# Mutating a helical minibinder against ribosomal protein eS4

The surface this binder covers is a patch of β-strands and neighbouring loops, where aromatic and aliphatic side chains mingle with polar and charged ones. It belongs to an arthropod eS4, a protein of the small ribosomal subunit, and the sequence used may represent just one domain.

Target sequence: MQRLIKVDGEVRTDSNYPAGFMDVITIDNTGEYFRLVYNVKGCFAIHRITAEYKLCKVRRVQVGPKGIPFITTHDGRTIRYPDPLVKVNDTIQLDIATNKIMDFIKFDSGNLWMIIGGCNLGRVGTTINRERYPGSFDIAHVKDALGHLFATRLNNVFIIGKGSKAYISLPRDKGC

Starting binder, 75 residues in three helices: DRRIIREYLRDYYEIMKEEMPRRRARRYLRRLRRAAARRWREARREGKSAAEALDAVIRALIRLFSEIMREVANQ

This is the structural model for those sequences.
């Protein structure tokens, strides 16, 4: 029997289609939801979830034709009429079914982050010291939950929670 | 500790590889490595503990890396 897989609510029949970080996978025949996240070793893991939402990092905040404000997310979505306080690099909690913002989290030190690229992939923590440079790149000097200090590109830092409270459940899977 | 410094230098090298040719990134990495060694020796001569010397090295590396990346951004 052929299995139908949805990625963010859209049916995918091509088993080779790559899903990305934070995507929600639904298997039609079982009604189960899974989220793609990194584990502490930096490997993709699927994690069973009960709610159909995803976190999205804001890439751009723009004003469109007729003065309509909108944001563009890390996964290419556009969301019209965002809260005016939502800025680039903030994280929104998106209801996948309605494409509406449920909540948002500011890109600030003290909020829970996960590293989504580079050598330190999958680490989590709350301490960020951002350094801005002229041009198109910023560096974050961060301290993870285990007390390890490291440097990374700002675009590798994905806010996943408010304070120490995660907006997603994190997998315990240690096996990569 | 040498392991912590080495990991920090690796992180910088990975960042630099994205912004410049690999040969140029290696040249800056050698400069950073030398600066780390110099600052470590200096801190230990000042009587700082290993933990204090490590902190001094990390702060020096942050400053030097910032100078390098500003230079790169202006080119």
């Amino acid at each position: 029997m052929q299995r139908l897989i949805k990625v963010d609510g859209e049916v995918r029949t091509d088993s080779n289609y790559p899903a990305g970080f934070m995507d929600v996978i639904t298997i039609d025949n079982t009604g189960e939801y899974f989220r793609l996240v990194y584990n502490v070793k930096g490997c993709f893991a699927i994690h069973r979830i009960t709610a159909e939402y995803k976190l999205c990092k804001v890439r751009r905040v723009q004003v469109g034709p007729k003065g309509i404000p909108f944001i563009t997310t890390h996964d290419g979505r556009t969301i019209r009429y965002p809260d005016p306080l939502v800025k680039v690099n903030d994280t929104i909690q998106l209801d996948i079914a309605t494409n509406k913002i449920m909540d948002f989290i500011k890109f600030d030190s003290g909020n829970l982050w996960m590293i989504i690229g580079g050598c330190n992939l999958g680490r989590v923590g709350t301490t960020i010291n951002r350094e801005r440079y002229p041009g198109s790149f910023d560096i974050a000097h961060v301290k993870d939950a285990l007390g390890h200090l490291f440097a990374t590109r700002l675009n590798n830092v994905f806010i996943i929670g408010k304070g120490s409270k995660a907006y997603i459940s994190l997998p315990r899977d240690k096996g990569c | 500790d040498r392991r912590i410094i080495r990991e920090y230098l690796r992180d910088y090298y990975e960042i630099m590889k994205e912004e410049m040719p690999r040969r140029r990134a290696r040249r800056y990495l050698r400069r950073l490595r030398r600066a780390a060694a110099r600052r470590w020796r200096e801190a230990r001569r000042e009587g700082k503990s290993a933990a204090e010397a490590l902190d001094a090295v990390i702060r020096a590396l942050i400053r030097l890396f910032s100078e390098i990346m500003r230079e790169v951004a202006n080119q």

All structures and binding effects described here are computed, and none is measured. Each design is compared with the reference, meaning the best binder so far. The first reference is the starting sequence, which cannot be placed reliably on the target. Mutations are always in the binder.

## D11S/S66N/R70H

Relative to the reference, D11S/S66N/R70H is predicted to bind about the same. On helix 1, S11 hydrogen-bonds to the backbone of target A151. On helix 3, N66 lies against target E131 and Y133, hydrogen-bonding to the latter, while H70 meets Y133 and P134. These plausible contacts bring no predicted gain, so the starting sequence remains the reference.

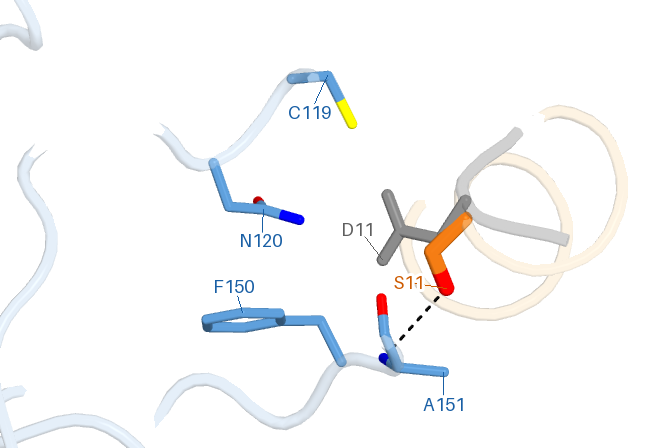
D11S, with the old side chain in gray, the new one in orange and target C119, N120, F150 and A151 in blue. In every panel, a dashed line is a polar contact in that particular model; the description keeps to bonds found in a majority of the models.

## D11L

D11L is predicted to make binding weaker. It replaces a short acid on helix 1 with a branched hydrocarbon that cannot form side-chain hydrogen bonds. Neither version docks reliably, so contacts cannot explain the decline, and D11 stays.

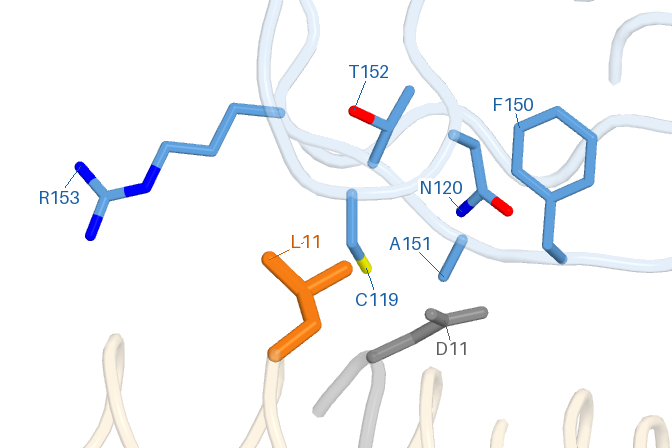
D11L beside target C119, N120 and F150 through R153.

## D11K

In this binder, D11K is expected to reduce binding. Lysine reverses the charge and lengthens the side chain, and the binder's position remains uncertain. Since neutral leucine also fares worse, size or lost hydrogen-bond acceptors may matter as well as charge. The mutation is dropped.

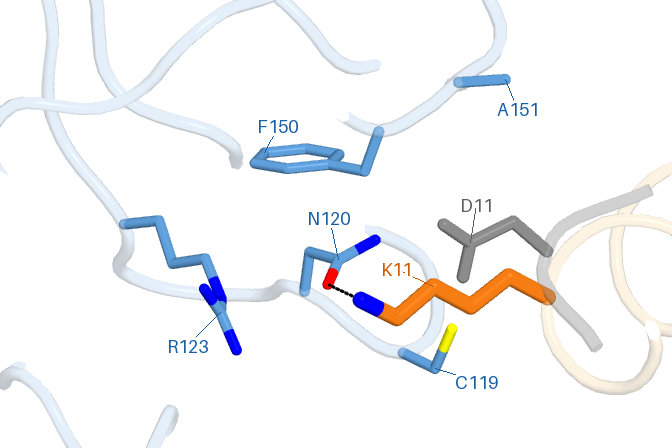
D11K with target C119, N120, R123, F150 and A151.

## R10N/P21S/A51S

With R10N/P21S/A51S, the binder likely ranks alongside the reference. The mutations remove a positive charge from helix 1, a rigid proline from a loop and a small nonpolar side chain from helix 3. There is still no dependable complex to interpret, and none is kept.

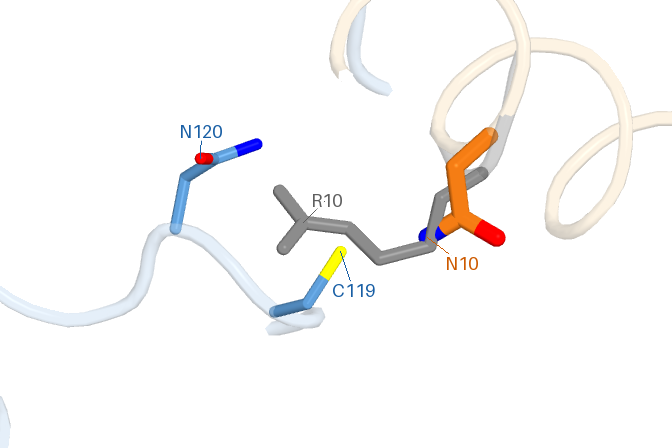
R10N near target C119 and N120.

## E19K/R70E

Relative to the reference, E19K/R70E is predicted to bind worse. It makes opposite charge reversals on helices 1 and 3, preserving the net charge while moving it around. Without a trustworthy placement, neither mutation can be singled out, and both are discarded.

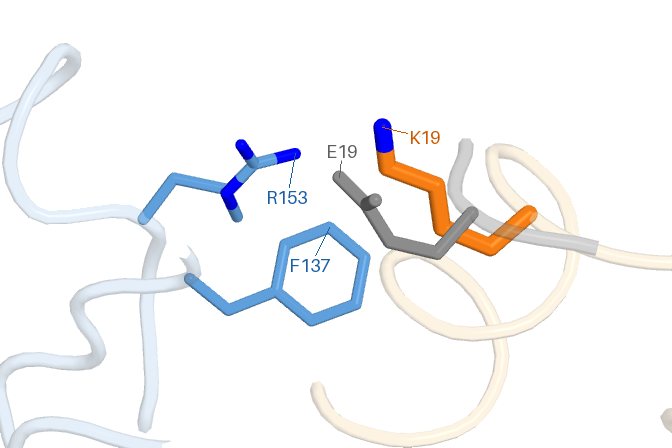
E19K alongside target F137 and R153.

## D11Y/A73W

D11Y/A73W weakens predicted binding. Large aromatic rings on helices 1 and 3 offer more surface to bury, yet the docking stays unresolved. Tyrosine fits the poor showing of larger residues at position 11, although W73 could equally be responsible. The reference is unchanged.

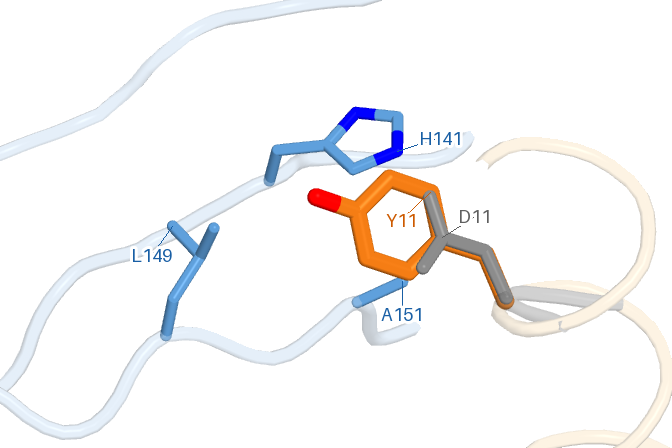
D11Y with target H141, L149 and A151, the old binder overlaid on the new pose.

## I15T

In this binder, I15T lowers the computed affinity. Threonine keeps isoleucine's branching on helix 1 but is smaller and more polar. Lost hydrophobic surface is a possible cause, though no reliable contacts are available to confirm it. I15 is retained.

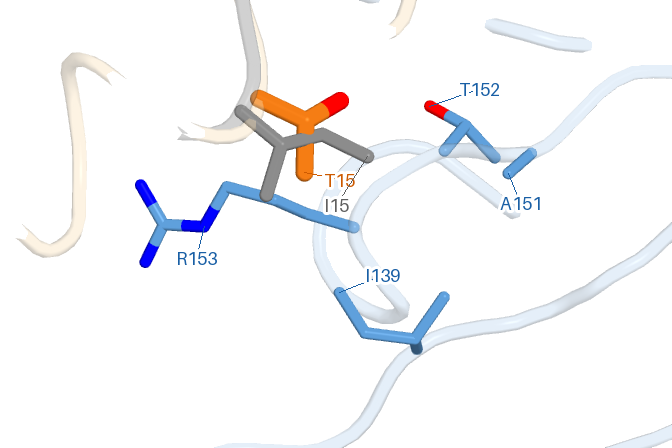
I15T facing target I139, A151, T152 and R153.

## I4E

With I4E, the binder likely ranks above the reference. The complex now settles into a defined arrangement, with E4, early in helix 1, just grazing target G147, H148 and L149. So light a touch does not explain the gain, though an acid may suit a partly exposed position better than isoleucine. This design becomes the reference.

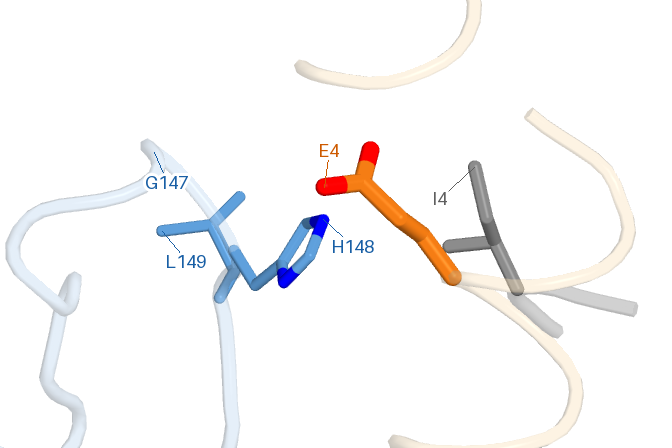
I4E next to target G147, H148 and L149.

## E14K/I15L

Relative to the reference, E14K/I15L is expected to bind far worse. In the reference, helix 1 rests E14 against target C119 and I15 against target I139, T152 and R153. After the mutations, the binder no longer docks convincingly. Together with I15T, this suggests that isoleucine's shape matters, but the charge reversal could also account for the loss. Neither is kept.

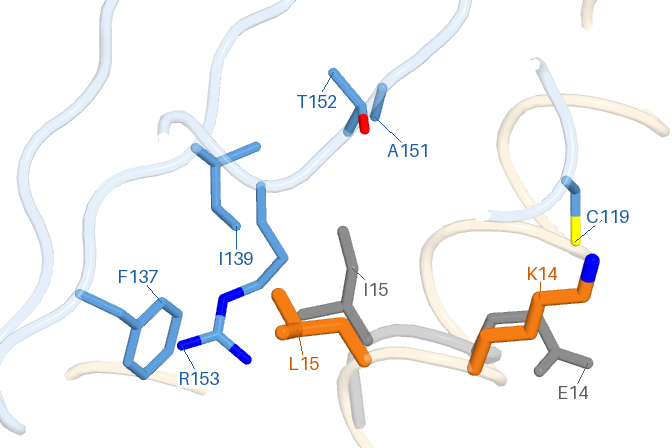
I15L and E14K with target C119, F137, I139 and A151 through R153, the variant overlaid on the earlier design's pose.

## Y8F

Y8F makes predicted binding much stronger. On helix 1, Y8 hydrogen-bonds to target H141 and lies against it and L149, F150 and A151. Phenylalanine keeps these neighbours but lacks the hydroxyl, and binder Y12 now hydrogen-bonds to H141 instead. A nonpolar residue at position 8 may thus free the histidine for a better-placed partner. Y8F is carried forward.

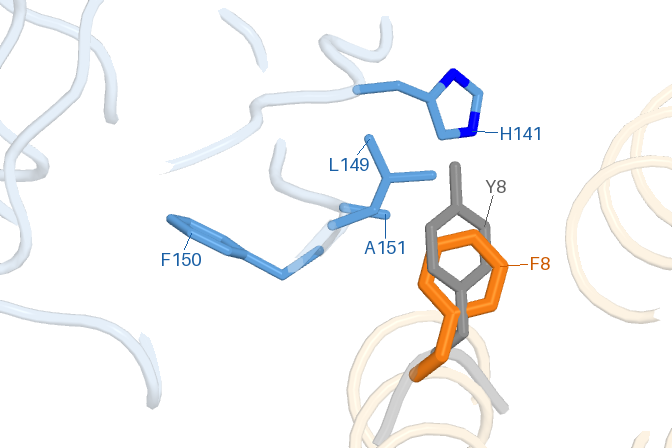
Y8F among target H141, L149, F150 and A151.

## F8I/R70H

In this binder, F8I/R70H is expected to boost binding. I8 only brushes target H141, L149 and A151, giving up the ring's closer fit. On helix 3, R70's faint contact with target P134 gives way to H70 lying against Y133. Elsewhere, binder E4 gains a hydrogen bond to the L149 backbone, and binder E7 forms a salt bridge with target R123.

The smaller side chain may let helix 1 settle, or the histidine ring may suit Y133, but the effects cannot be separated. Both mutations enter the reference.

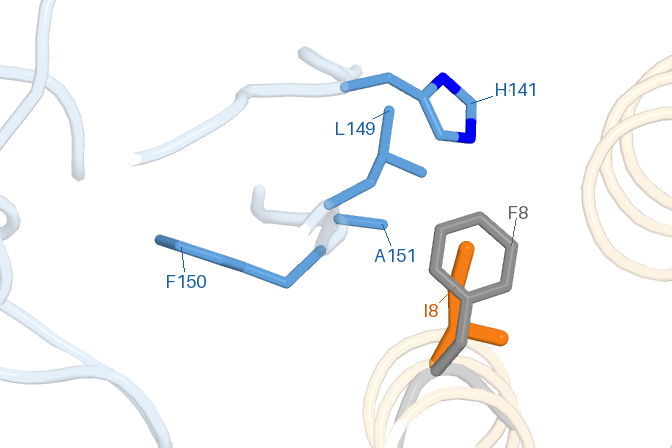
F8I with target H141, L149, F150 and A151.

## L29I/M69L

With L29I/M69L, the binder likely ranks level with the reference. Position 29, on helix 2, has no lasting contact with the target either way. On helix 3, leucine meets target Y133 and F137 just as methionine does, apparently exchanging one adequate hydrophobic residue for another. Small contact gains and losses occur elsewhere, and the reference stays.

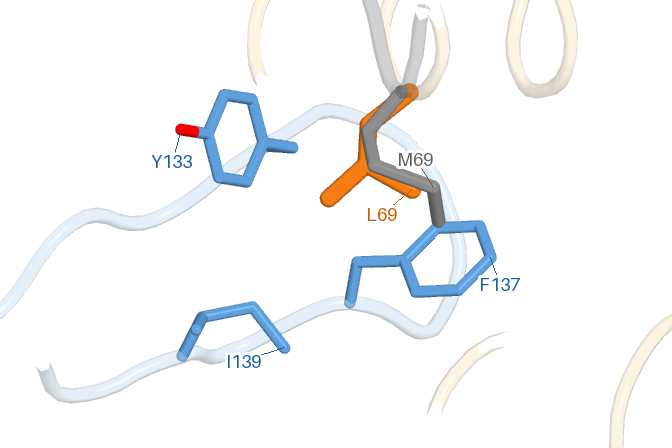
M69L against target Y133, F137 and I139.

## D1L/I8L/Y12Q

Relative to the reference, D1L/I8L/Y12Q is predicted to bind much worse. The terminal residue remains clear of the target, while L8 presses against target L149 and F150. Q12 preserves the hydrogen bond to target H141 but loses tyrosine's close fit against H141 and A151.

Helix 3 gains contacts, but binder E4 and D11 lose their hydrogen bonds to the target backbone, and R10 loses its bond to target N120. The mutations may together unseat helix 1, and all are dropped.

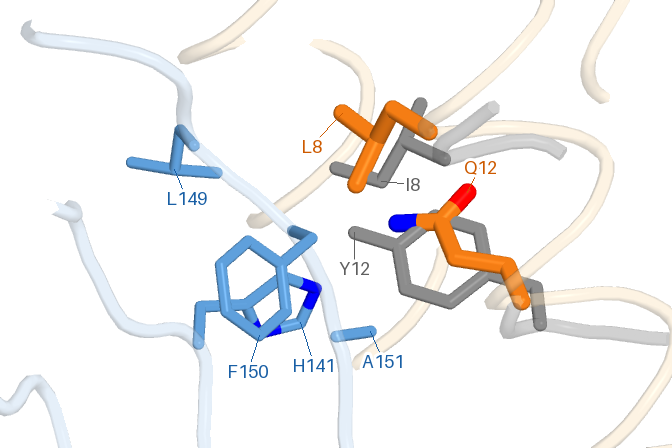
I8L and Y12Q beside target H141, L149, F150 and A151.

## D11S/I15T/S66H

D11S/I15T/S66H is predicted to make binding weaker. S11 keeps aspartate's hydrogen bond to the target A151 backbone but not the one to N120. T15 still reaches target I139 but loses A151 and T152, consistent with its earlier decline alone. On helix 3, H66 trades serine's hydrogen bond to target E131 for contact with Y133.

The hydrogen bonds from binder E4 and R10 disappear again. A looser helix 1 is a plausible cause, and the reference stands.

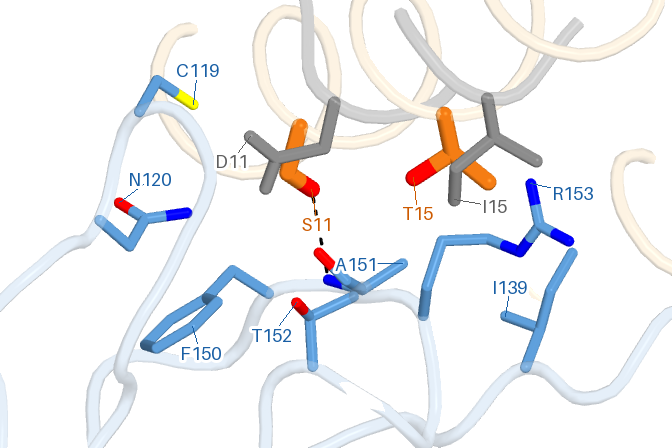
D11S and I15T with target C119, N120, I139 and F150 through R153.

## E18Q/S66N/M69W

In this binder, E18Q/S66N/M69W raises the computed affinity. On helix 1, Q18 replaces a salt bridge to target R153 with a neutral hydrogen bond. N66 gives up serine's bond to target E131 but rests against it, and hydrogen-bonds to Y133 through both backbone and side chain.

W69 keeps methionine's partners, target Y133 and F137, extends to I139 and R153, and hydrogen-bonds to the F137 backbone. Its broad ring and NH donor plausibly fill a site that leucine leaves unimproved, although no design tests it alone. All three mutations are kept.

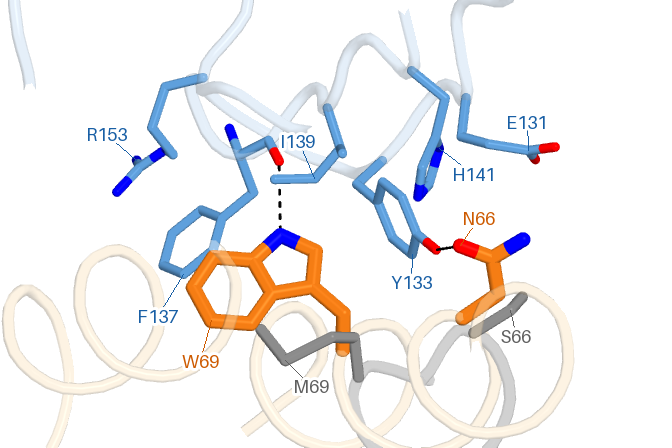
M69W and S66N amid target E131, Y133, F137, I139, H141 and R153.

## The resulting binder

The best design carries I4E/Y8I/E18Q/S66N/M69W/R70H. It is predicted to bind far better than the starting sequence, with a confidently modelled interface.

Final sequence: DRREIREILRDYYEIMKQEMPRRRARRYLRRLRRAAARRWREARREGKSAAEALDAVIRALIRLFNEIWHEVANQ

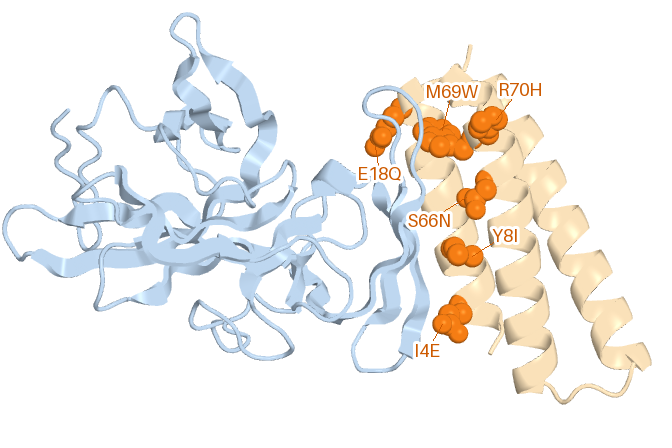
The whole final complex, with the target in pale blue, the binder in pale orange and side chains that differ from the start as orange spheres.

## What this target wants

The predictions favor a helix 1 tied to the target by precise polar contacts. Binder E4 and D11 hydrogen-bond to the backbone of target L149 and A151, while R10 and D11 engage target N120, though R10 sits near the like charge of target R123. Binder Y12 gives target H141 both a ring and a hydroxyl, and position 8 does best when nonpolar. Binder I15 covers target I139 and A151 through R153, and the polar Q18 and acidic E19 attend to R153.

On helix 3, they favor hydrophobic I62 and F65 against target H141 and I139, respectively. Around target Y133 and F137, the preferred combination is a large aromatic at 69, a hydrogen-bonding amide at 66 and histidine at 70, with small A73 alongside.

They argue against larger residues at 11, threonine at 15 and a return to tyrosine at 8. Leucine at 8 or 15, lysine at 14 or 19, glutamine at 12 and glutamate at 70 are also suspect, though each appears only alongside other mutations.